# Reshaping an antibody against an AlpA family phage regulatory protein

The surface our antibody covers is mostly helical, with loops and a little strand alongside, and it mixes tryptophans with polar and positively charged side chains. It belongs to an AlpA family phage regulatory protein from Enterobacteriaceae.

The target sequence: MTLKTYPITGHARPRATADFLQISTVTLWRWEKNNPEFPKSIRISKRVSVYDAQEIRQWVKAQSAGLEEVV

The starting antibody Fv: VH: QVQLVQSGAEVKKPGSSVKVSCKASGGTISGYLIHWVRQAPGQGLEWMGEILSTLRMDDYNQRFKGRVTITADESTSTAYMELSSLRSEDTAVYYCARGDKIEDSYEILIWGQGTLVTVSS VL: DIVMTQTPLSLSVTPGQPASISCRSSQSLEDIEGDTHLHWYLQKPGQSPQLLIYEVSNRLSGVPDRFSGSGSGTDFTLKISRVEAEDVGVYYCMQNTASGITFGQGTKLEIK

In silico complex, binder last:
């Protein structure tokens, strides 16, 4: 999967969010649990959670603040 | 083909700090979680924490929070673990480790050779 | 923290005989998507740990087929169908979940 498929706004499933961050879903859930600044998922049913894609992108931007890579 | 090569053994006094290095050879640390795990003599394995340098994200086992700092230098493909306020029970072999792919389900596959840290008065 | 409890802690086996190691977690290791994050490592004498089995039952490439993993929920088992001299060492189960990473206490396998 590529960065082109991750939403700019709206919601995304954990797998899509993990792929965007280039981590495993286990790591994604661990960061959410242990790091207060990391975006929280939204439980929409017993077995389904989603992330706000804009919040994820804003978090990535904050982590990259300073000397940004030119893409 | 990736190897994690760690710095050499150290002897430290109680109350001091130690910084262990872990350099990726034949590969990179960029984009990979690097984990630190220790093993006291004759004891089991204990996870200390992790770092993903590309997103500047470090995370710790709460048992070590406040005493351990994990950092990385992407330009040298080297991760570091620093443990402060050393005690005799911190005597252990310290390992770094990573997965084979960024999103591997088994995240911990490739291990460094280990670094013995001895804390003695 | 998720506590991982291994039994037995020590196992002495005649070459060619089977061995079985149990690992129990203090809570389910199944994630919201149904995957189970339980892995098995072997640490041979004087060596770094090496991965044998990932996600309960998947042998890593190069691991002999005499090793098998099974289980679900909180109860897991590593079996060696016919123990060989090269299998000596300490076996660890490991969980990797949102709660962090923890290892069992280890099971030392020796040859009689």
């Amino acid at each position: 999967m590529t960065l082109k498929t991750y939403p700019i706004t709206g919601h995304a499933r954990p797998r899509a969010t993990a792929d965007f961050l280039q981590i495993s879903t286990v790591t994604l859930w661990r960061w959410e649990k242990n790091n207060p600044e990391f975006p929280k998922s939204i439980r929409i049913s017993k077995r389904v959670s989603v992330y706000d894609a804009q919040e994820i992108r804003q978090w990535v931007k904050a982590q990259s603040a300073g000397l940004e890579e030119v893409v | 083909q990736v190897q994690l090569v760690q710095s050499g053994a150290e002897v430290k006094k109680p109350g001091s700090s130690v910084k262990v290095s872990c350099k990726a050879s034949g590969g990179t640390i960029s984009g990979y979680l690097i984990h630190w795990v220790r093993q006291a003599p004759g004891q089991g394995l204990e996870w200390m924490g992790e770092i993903l340098s590309t997103l500047r994200m470090d995370d710790y086992n709460q048992r070590f929070k406040g005493r351990v700092t994990i950092t990385a230098d992407e330009s040298t493909s080297t991760a570091y673990m620093e443990l402060s306020s050393l005690r005799s029970e911190d005597t252990a072999v310290y390992y770094c480790a990573r997965g084979d792919k960024i999103e591997d389900s088994y995240e911990i596959l490739i291990w460094g050779q280990g670094t013995l840290v001895t804390v003695s008065s | 923290d998720i506590v991982m409890t291994q039994t037995p802690l020590s196992l002495s086996v005649t070459p060619g005989q089977p061995a079985s190691i149990s690992c129990r977690s203090s809570q389910s290791l199944e994630d919201i998507e149904g995957d189970t994050h339980l892995h098995w490592y072997l640490q041979k004498p004087g060596q770094s740990p090496q991965l044998l089995i990932y996600e309960v039952s998947n042998r890593l490439s190069g691991v002999p087929d005499r090793f098998s993993g099974s289980g679900s929920g909180t109860d897991f088992t590593l079996k060696i169908s016919r123990v060989e001299a090269e299998d000596v060492g300490v076996y660890y189960c490991m969980q990797n979940t949102a709660s962090g990473i923890t290892f069992g206490q280890g099971t030392k396998l020796e040859i009689k």

Antibody residues carry the label HC (heavy chain) or LC (light chain), and all others are the target's. Numbering is sequential along each chain. Each round changes the parent, the best design so far, and is judged against it. The structures and binding effects are model predictions, so experiments might show something different.

## Round 1: HC L52W

Is the HC L52W variant predicted to bind the target more strongly?

Result: No, it is predicted to bind far more weakly. HC Leu52, in CDR-H2, rests against target Trp31, and the variant cannot be placed reliably. The bulky double ring may not fit this parent, which stays.

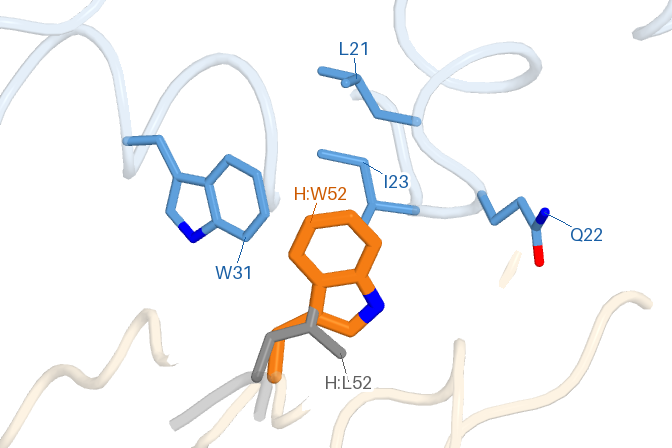
HC L52W beside target Ile23 and Trp31, with the old side chain gray, the new one orange and target residues blue. Here and below, any dashes link polar atoms that lie close in one sampled model; the text goes by what most predictions agree on, which may be fewer bonds.

## Round 2: HC L33E/R56E/E107D and LC D31E

Is HC L33E/R56E/E107D with LC D31E likely to make the antibody stickier?

Result: No, it is expected to be much less sticky. In the parent, HC Leu33 meets Thr27, HC Arg56 hydrogen-bonds to Gln63, and LC Asp31 lies against Trp29. HC Glu107 bonds to Ser24 and Thr27 and pairs with Arg30. With no dependable structure for the variant, we cannot single out a culprit.

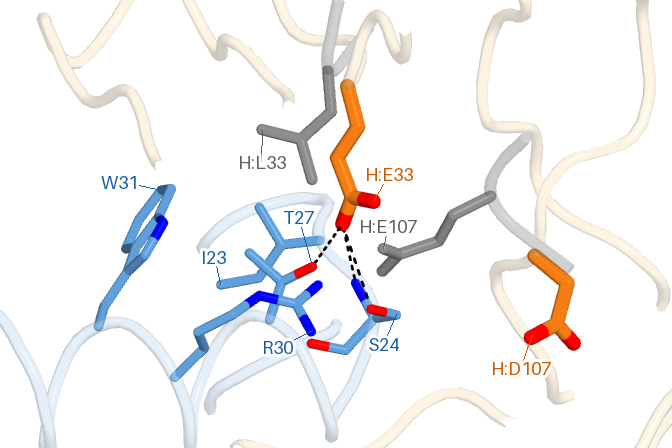
HC L33E/E107D near target Ser24, Thr27 and Arg30.

## Round 3: LC S99R

LC S99R would impair recognition of the target. True?

Result: Not true; predicted recognition stays steady. LC Ser99 in CDR-L3 hydrogen-bonds to Lys33, whereas arginine finds no lasting partner. That bond seems dispensable, but without a gain the serine stays.

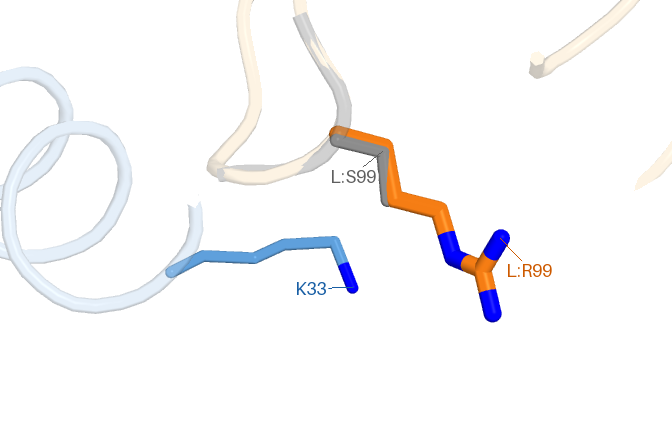
LC S99R beside target Lys33.

## Round 4: HC G31N

What happens to binding if we go with HC G31N?

Result: Modelled binding is roughly unchanged. HC Gly31 in CDR-H1 only grazes Gln22, while asparagine supplies a side chain and settles against it. The closer contact apparently adds little, and the parent stands.

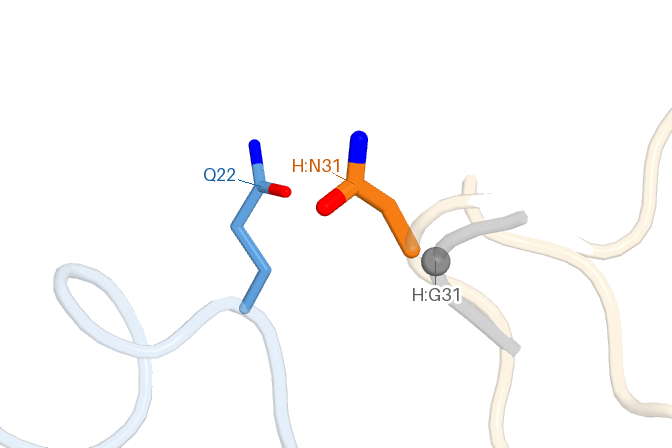
HC G31N beside target Gln22.

## Round 5: HC L33F/E107Y

Does the HC L33F/E107Y variant hold the target more tightly?

Result: Seemingly not; its predicted grip loosens greatly, and its position becomes uncertain. Phenylalanine may crowd Thr27 where HC Leu33 fits, and tyrosine lacks the charge that HC Glu107 offers Arg30. Either could matter.

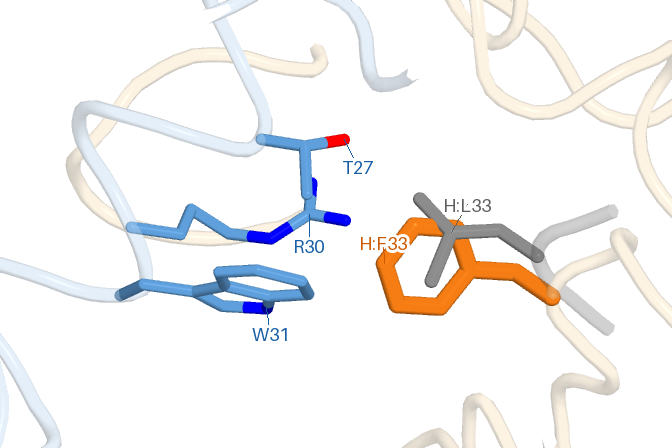
HC L33F near target Thr27, Arg30 and Trp31.

## Round 6: HC E50Q/L55I/D104Y/E107M

Is HC E50Q/L55I/D104Y/E107M predicted to strengthen binding?

Result: No, computed binding is far weaker, with no trustworthy arrangement to inspect. HC Glu50 and HC Glu107 both form salt bridges with Arg30, so neutralizing them is a plausible cost. But HC Leu55, nestled among Leu21, Trp31 and Trp59, also changes shape, and HC Asp104, at the edge of Ser24, becomes aromatic.

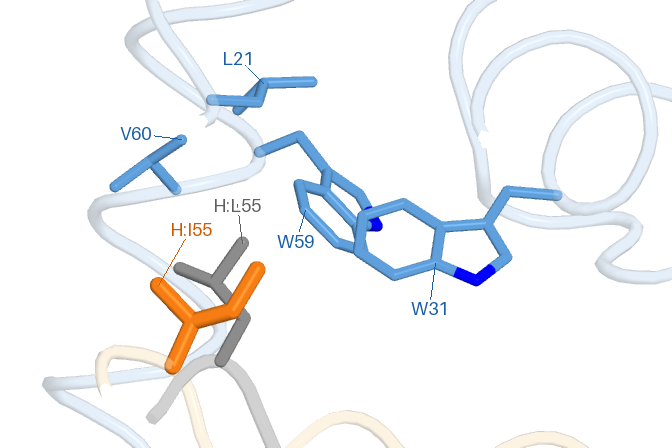
HC L55I among target Leu21, Trp31, Trp59 and Val60.

## Round 7: HC I102T/E107R and LC H37N/N96G

Is HC I102T/E107R with LC H37N/N96G likely to give a stickier antibody?

Result: No, it is predicted to be far less sticky, and how it sits is unclear. Arginine at HC 107 may repel Arg30. The LC changes also replace a histidine lying against Val26 and an asparagine bonded to Arg30, while HC Ile102 has no regular contact to lose.

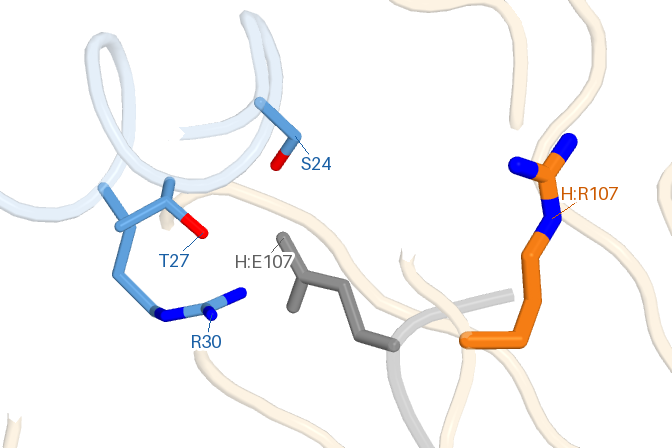
HC E107R laid onto the parent's pose, near target Ser24, Thr27 and Arg30.

## Round 8: HC R56L/M57Q

HC R56L/M57Q would impair recognition. True?

Result: True, modelled recognition is impaired. HC Arg56 hydrogen-bonds with Gln63, and HC Met57 lies among Trp31, Asn35 and Trp59. The variant's geometry is uncertain, but leucine's side chain cannot form hydrogen bonds, and polar glutamine may suit the tryptophans less well.

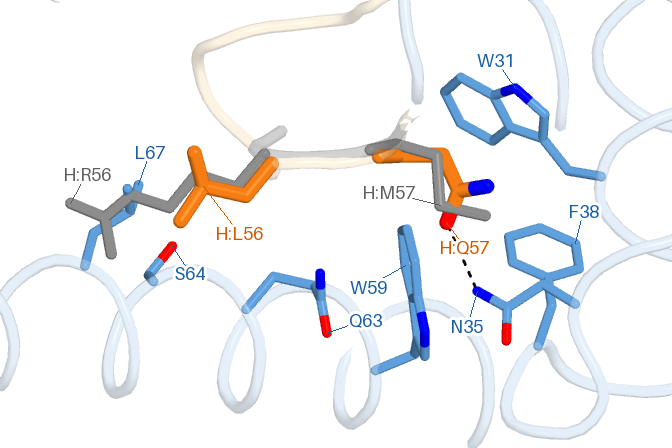
HC R56L/M57Q near target Trp31, Asn35, Trp59 and Gln63.

## Round 9: HC L52I and LC E33F/A98Q/S99E

What happens if we combine HC L52I with LC E33F/A98Q/S99E?

Result: Predicted binding gets much weaker, so the starting design remains the parent. HC Leu52 touches Trp31, LC Glu33 and LC Ala98 touch Trp29, and LC Ser99 bonds to Lys33. Disturbing the fit around both tryptophans could be responsible, though no reliable structure confirms it.

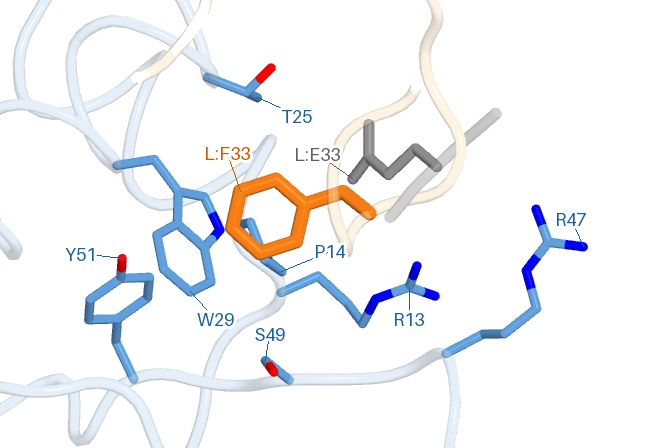
LC E33F near target Arg13, Pro14, Trp29 and Arg47.

## Round 10: HC L52M/S53R

Does the HC L52M/S53R variant hold on more tightly?

Result: Seemingly yes; its computed grip tightens, and it becomes the parent. Flexible HC Met52 keeps the Trp31 contact, while the long HC Arg53 reaches Leu67, where serine had no partner. CDR-H3 also shifts its contacts: HC Lys101 pairs with Asp19, HC Tyr106 meets Gln22 and Ile23, and HC Glu107 gives up its bonds to Ser24, Thr27 and Arg30. We cannot credit either change alone.

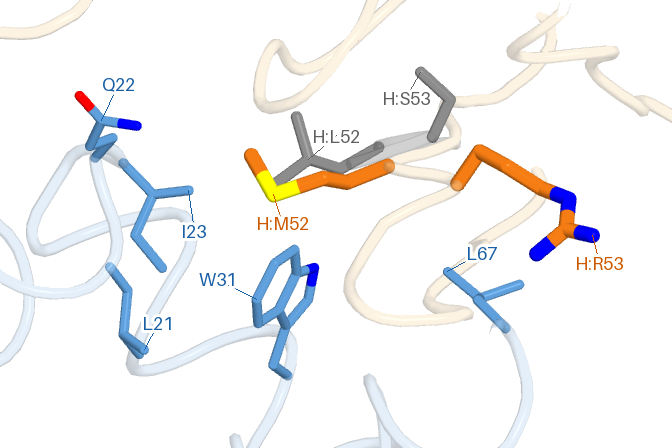
HC L52M/S53R near target Gln22, Trp31 and Leu67.

## Round 11: HC E103D

Is the HC E103D variant predicted to bind more strongly?

Result: No, predicted binding is comparable. Neither acid at this CDR-H3 position stays in touch with the target, which probably explains why length matters little. The glutamate remains.

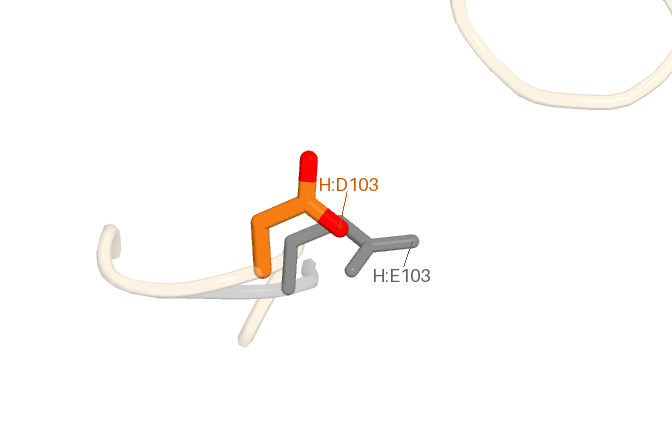
HC E103D, with no target residue close enough to draw.

## Round 12: LC A98P

Is LC A98P likely to make the antibody stickier?

Result: Yes, it is expected to be stickier, and the change is carried forward. Alanine touches only Trp29, whereas proline also meets Arg30 and Lys33. Its ring may fill the space better and stiffen CDR-L3. Elsewhere, HC Tyr106 reaches Asp19 and LC Glu55 forms a salt bridge with Arg15.

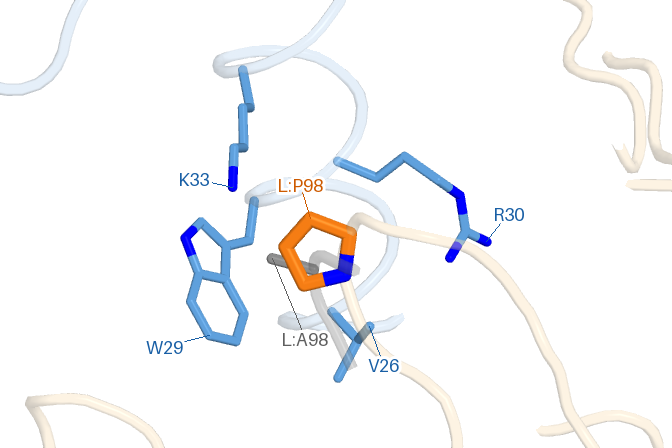
LC A98P beside target Trp29, Arg30 and Lys33.

## Round 13: HC E107V

HC E107V would impair recognition. True?

Result: True, predicted recognition is severely impaired, and the parent stays. HC Glu107 now merely brushes Ser24, and the variant has no clear placement, so the contacts do not explain the loss. Perhaps negative charge in this region matters.

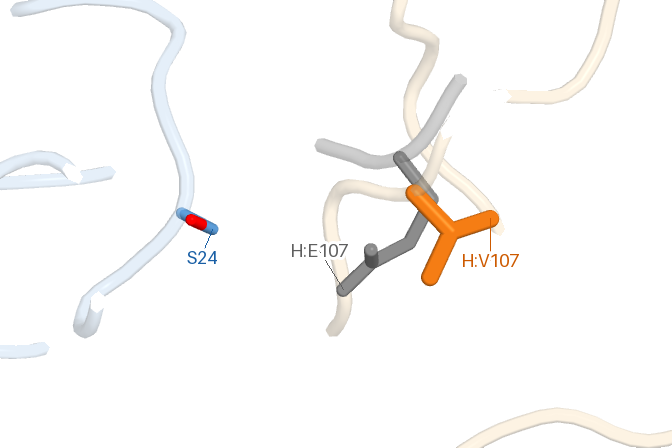
HC E107V near target Ser24.

## Round 14: HC R56F/D59P

What happens to binding with HC R56F/D59P?

Result: Modelled binding gets far weaker, and the pair is dropped. In this parent, HC Arg56 bonds to Gln63 and lies along Gly66 and Leu67, while HC Asp59 pairs with Arg30. The variant cannot be positioned with confidence, but both polar side chains are gone, and proline may distort the backbone.

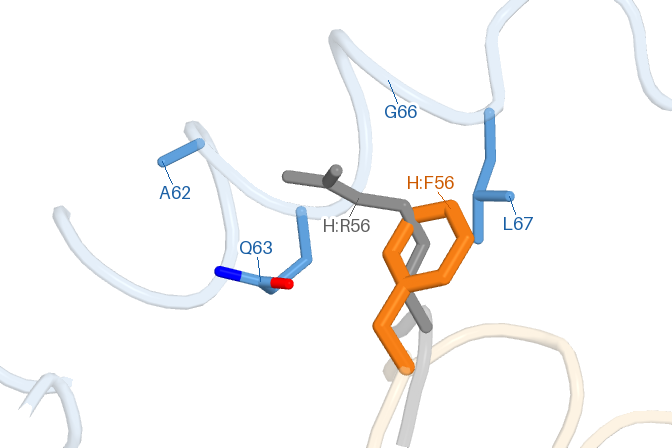
HC R56F near target Gln63, Gly66 and Leu67.

## Round 15: HC M52Y

Does the HC M52Y variant hold the target more tightly?

Result: Seemingly not; its predicted grip stays similar, and methionine remains. Tyrosine keeps Trp31, adds Ile23 and hydrogen-bonds to the Leu21 backbone, but HC Arg53 loses Leu67. These effects may cancel. So an aromatic ring can fit here, although the larger tryptophan fared badly in the earlier parent.

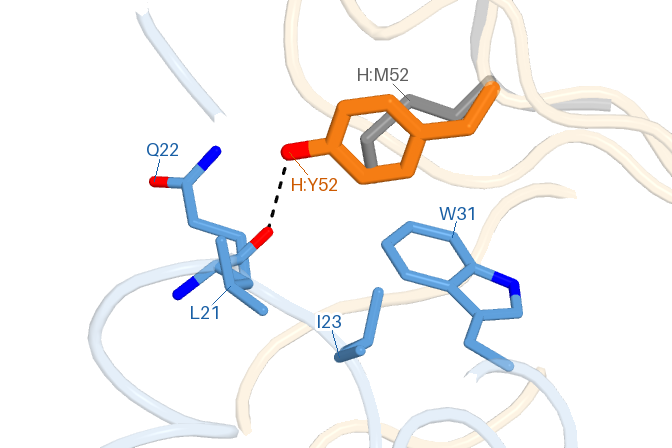
HC M52Y beside target Leu21, Ile23 and Trp31.

## Round 16: HC G31N/T54D/G99E/E107V

Is the HC G31N/T54D/G99E/E107V variant predicted to bind more strongly?

Result: Yes, predicted binding is stronger, and all the changes are kept. HC Asn31 retains the backbone bond to Gln22 that glycine makes in this parent, and HC Asp54, like threonine, only skims Gln63, Ser64 and Leu67. HC Val107 loses its light touch on Ser24, while HC Glu99, unlike glycine, just reaches Ser24 and Thr27.

Elsewhere, HC Met52 gains Gln22, HC Leu55 gains Leu21, and HC Tyr106 trades Asp19 for Ser24. LC Glu55 lets go of Arg15, and LC Pro98 of Lys33. Why is valine tolerated now? HC Glu99 may replace the lost charge, but no variant isolates that effect.

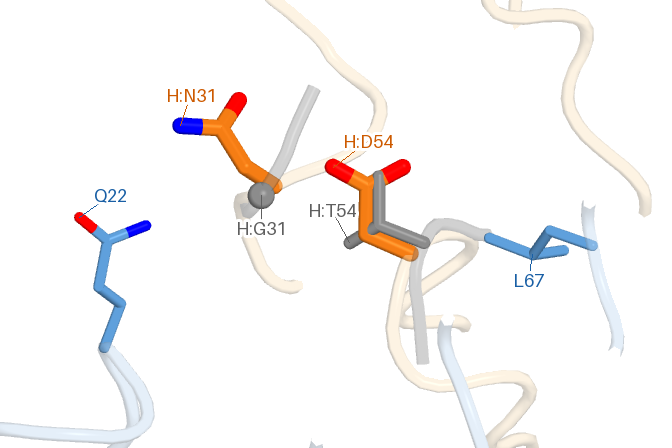
HC G31N/T54D near target Gln22 and Leu67.

## What does this target want?

The best design comes from round 16 and is predicted to bind far better than the start. It carries HC G31N/L52M/S53R/T54D/G99E/E107V and LC A98P.

Its sequence: VH: QVQLVQSGAEVKKPGSSVKVSCKASGGTISNYLIHWVRQAPGQGLEWMGEIMRDLRMDDYNQRFKGRVTITADESTSTAYMELSSLRSEDTAVYYCAREDKIEDSYVILIWGQGTLVTVSS VL: DIVMTQTPLSLSVTPGQPASISCRSSQSLEDIEGDTHLHWYLQKPGQSPQLLIYEVSNRLSGVPDRFSGSGSGTDFTLKISRVEAEDVGVYYCMQNTPSGITFGQGTKLEIK

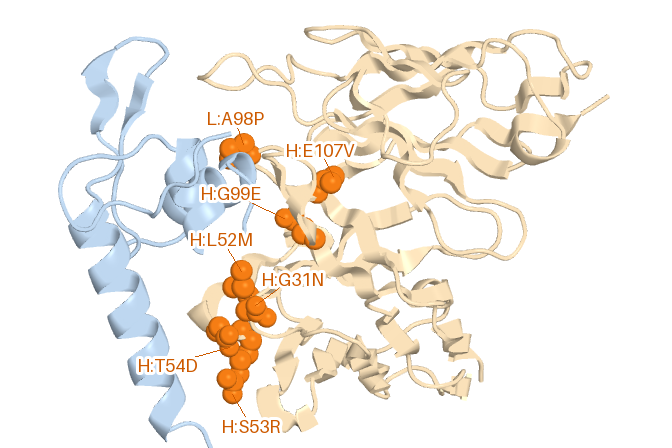
The final complex, with the target pale blue, the antibody pale orange and side chains that differ from the start as orange spheres.

The predictions favor hydrophobic cover for the target's tryptophans. HC Met52, HC Leu55 and HC Met57 share the patch around Trp31 and Trp59, with tyrosine an acceptable alternative at HC 52. Compact LC Pro98 suits Trp29 and Arg30, and is the only change that improves the prediction when tried alone. The long side chains of HC Arg53 and HC Arg56 extend to Leu67, while aromatic HC Tyr106 covers Gln22 through Ser24.

Around this packing, the favored design matches charges. HC Glu50 and HC Asp59 pair with Arg30, HC Asp104 and LC Asp35 with Arg15, LC Glu33 with Arg13, LC Glu30 with Arg47, and HC Lys101 with Asp19. None of these pairs is tested on its own.

The predictions argue against tryptophan at HC 52, against combinations that strip away Arg30's partners or replace HC Arg56, and against removing the acid at HC 107 without accompanying changes. They also favor judging each change in its setting, since one that fares badly alone can belong to a better design.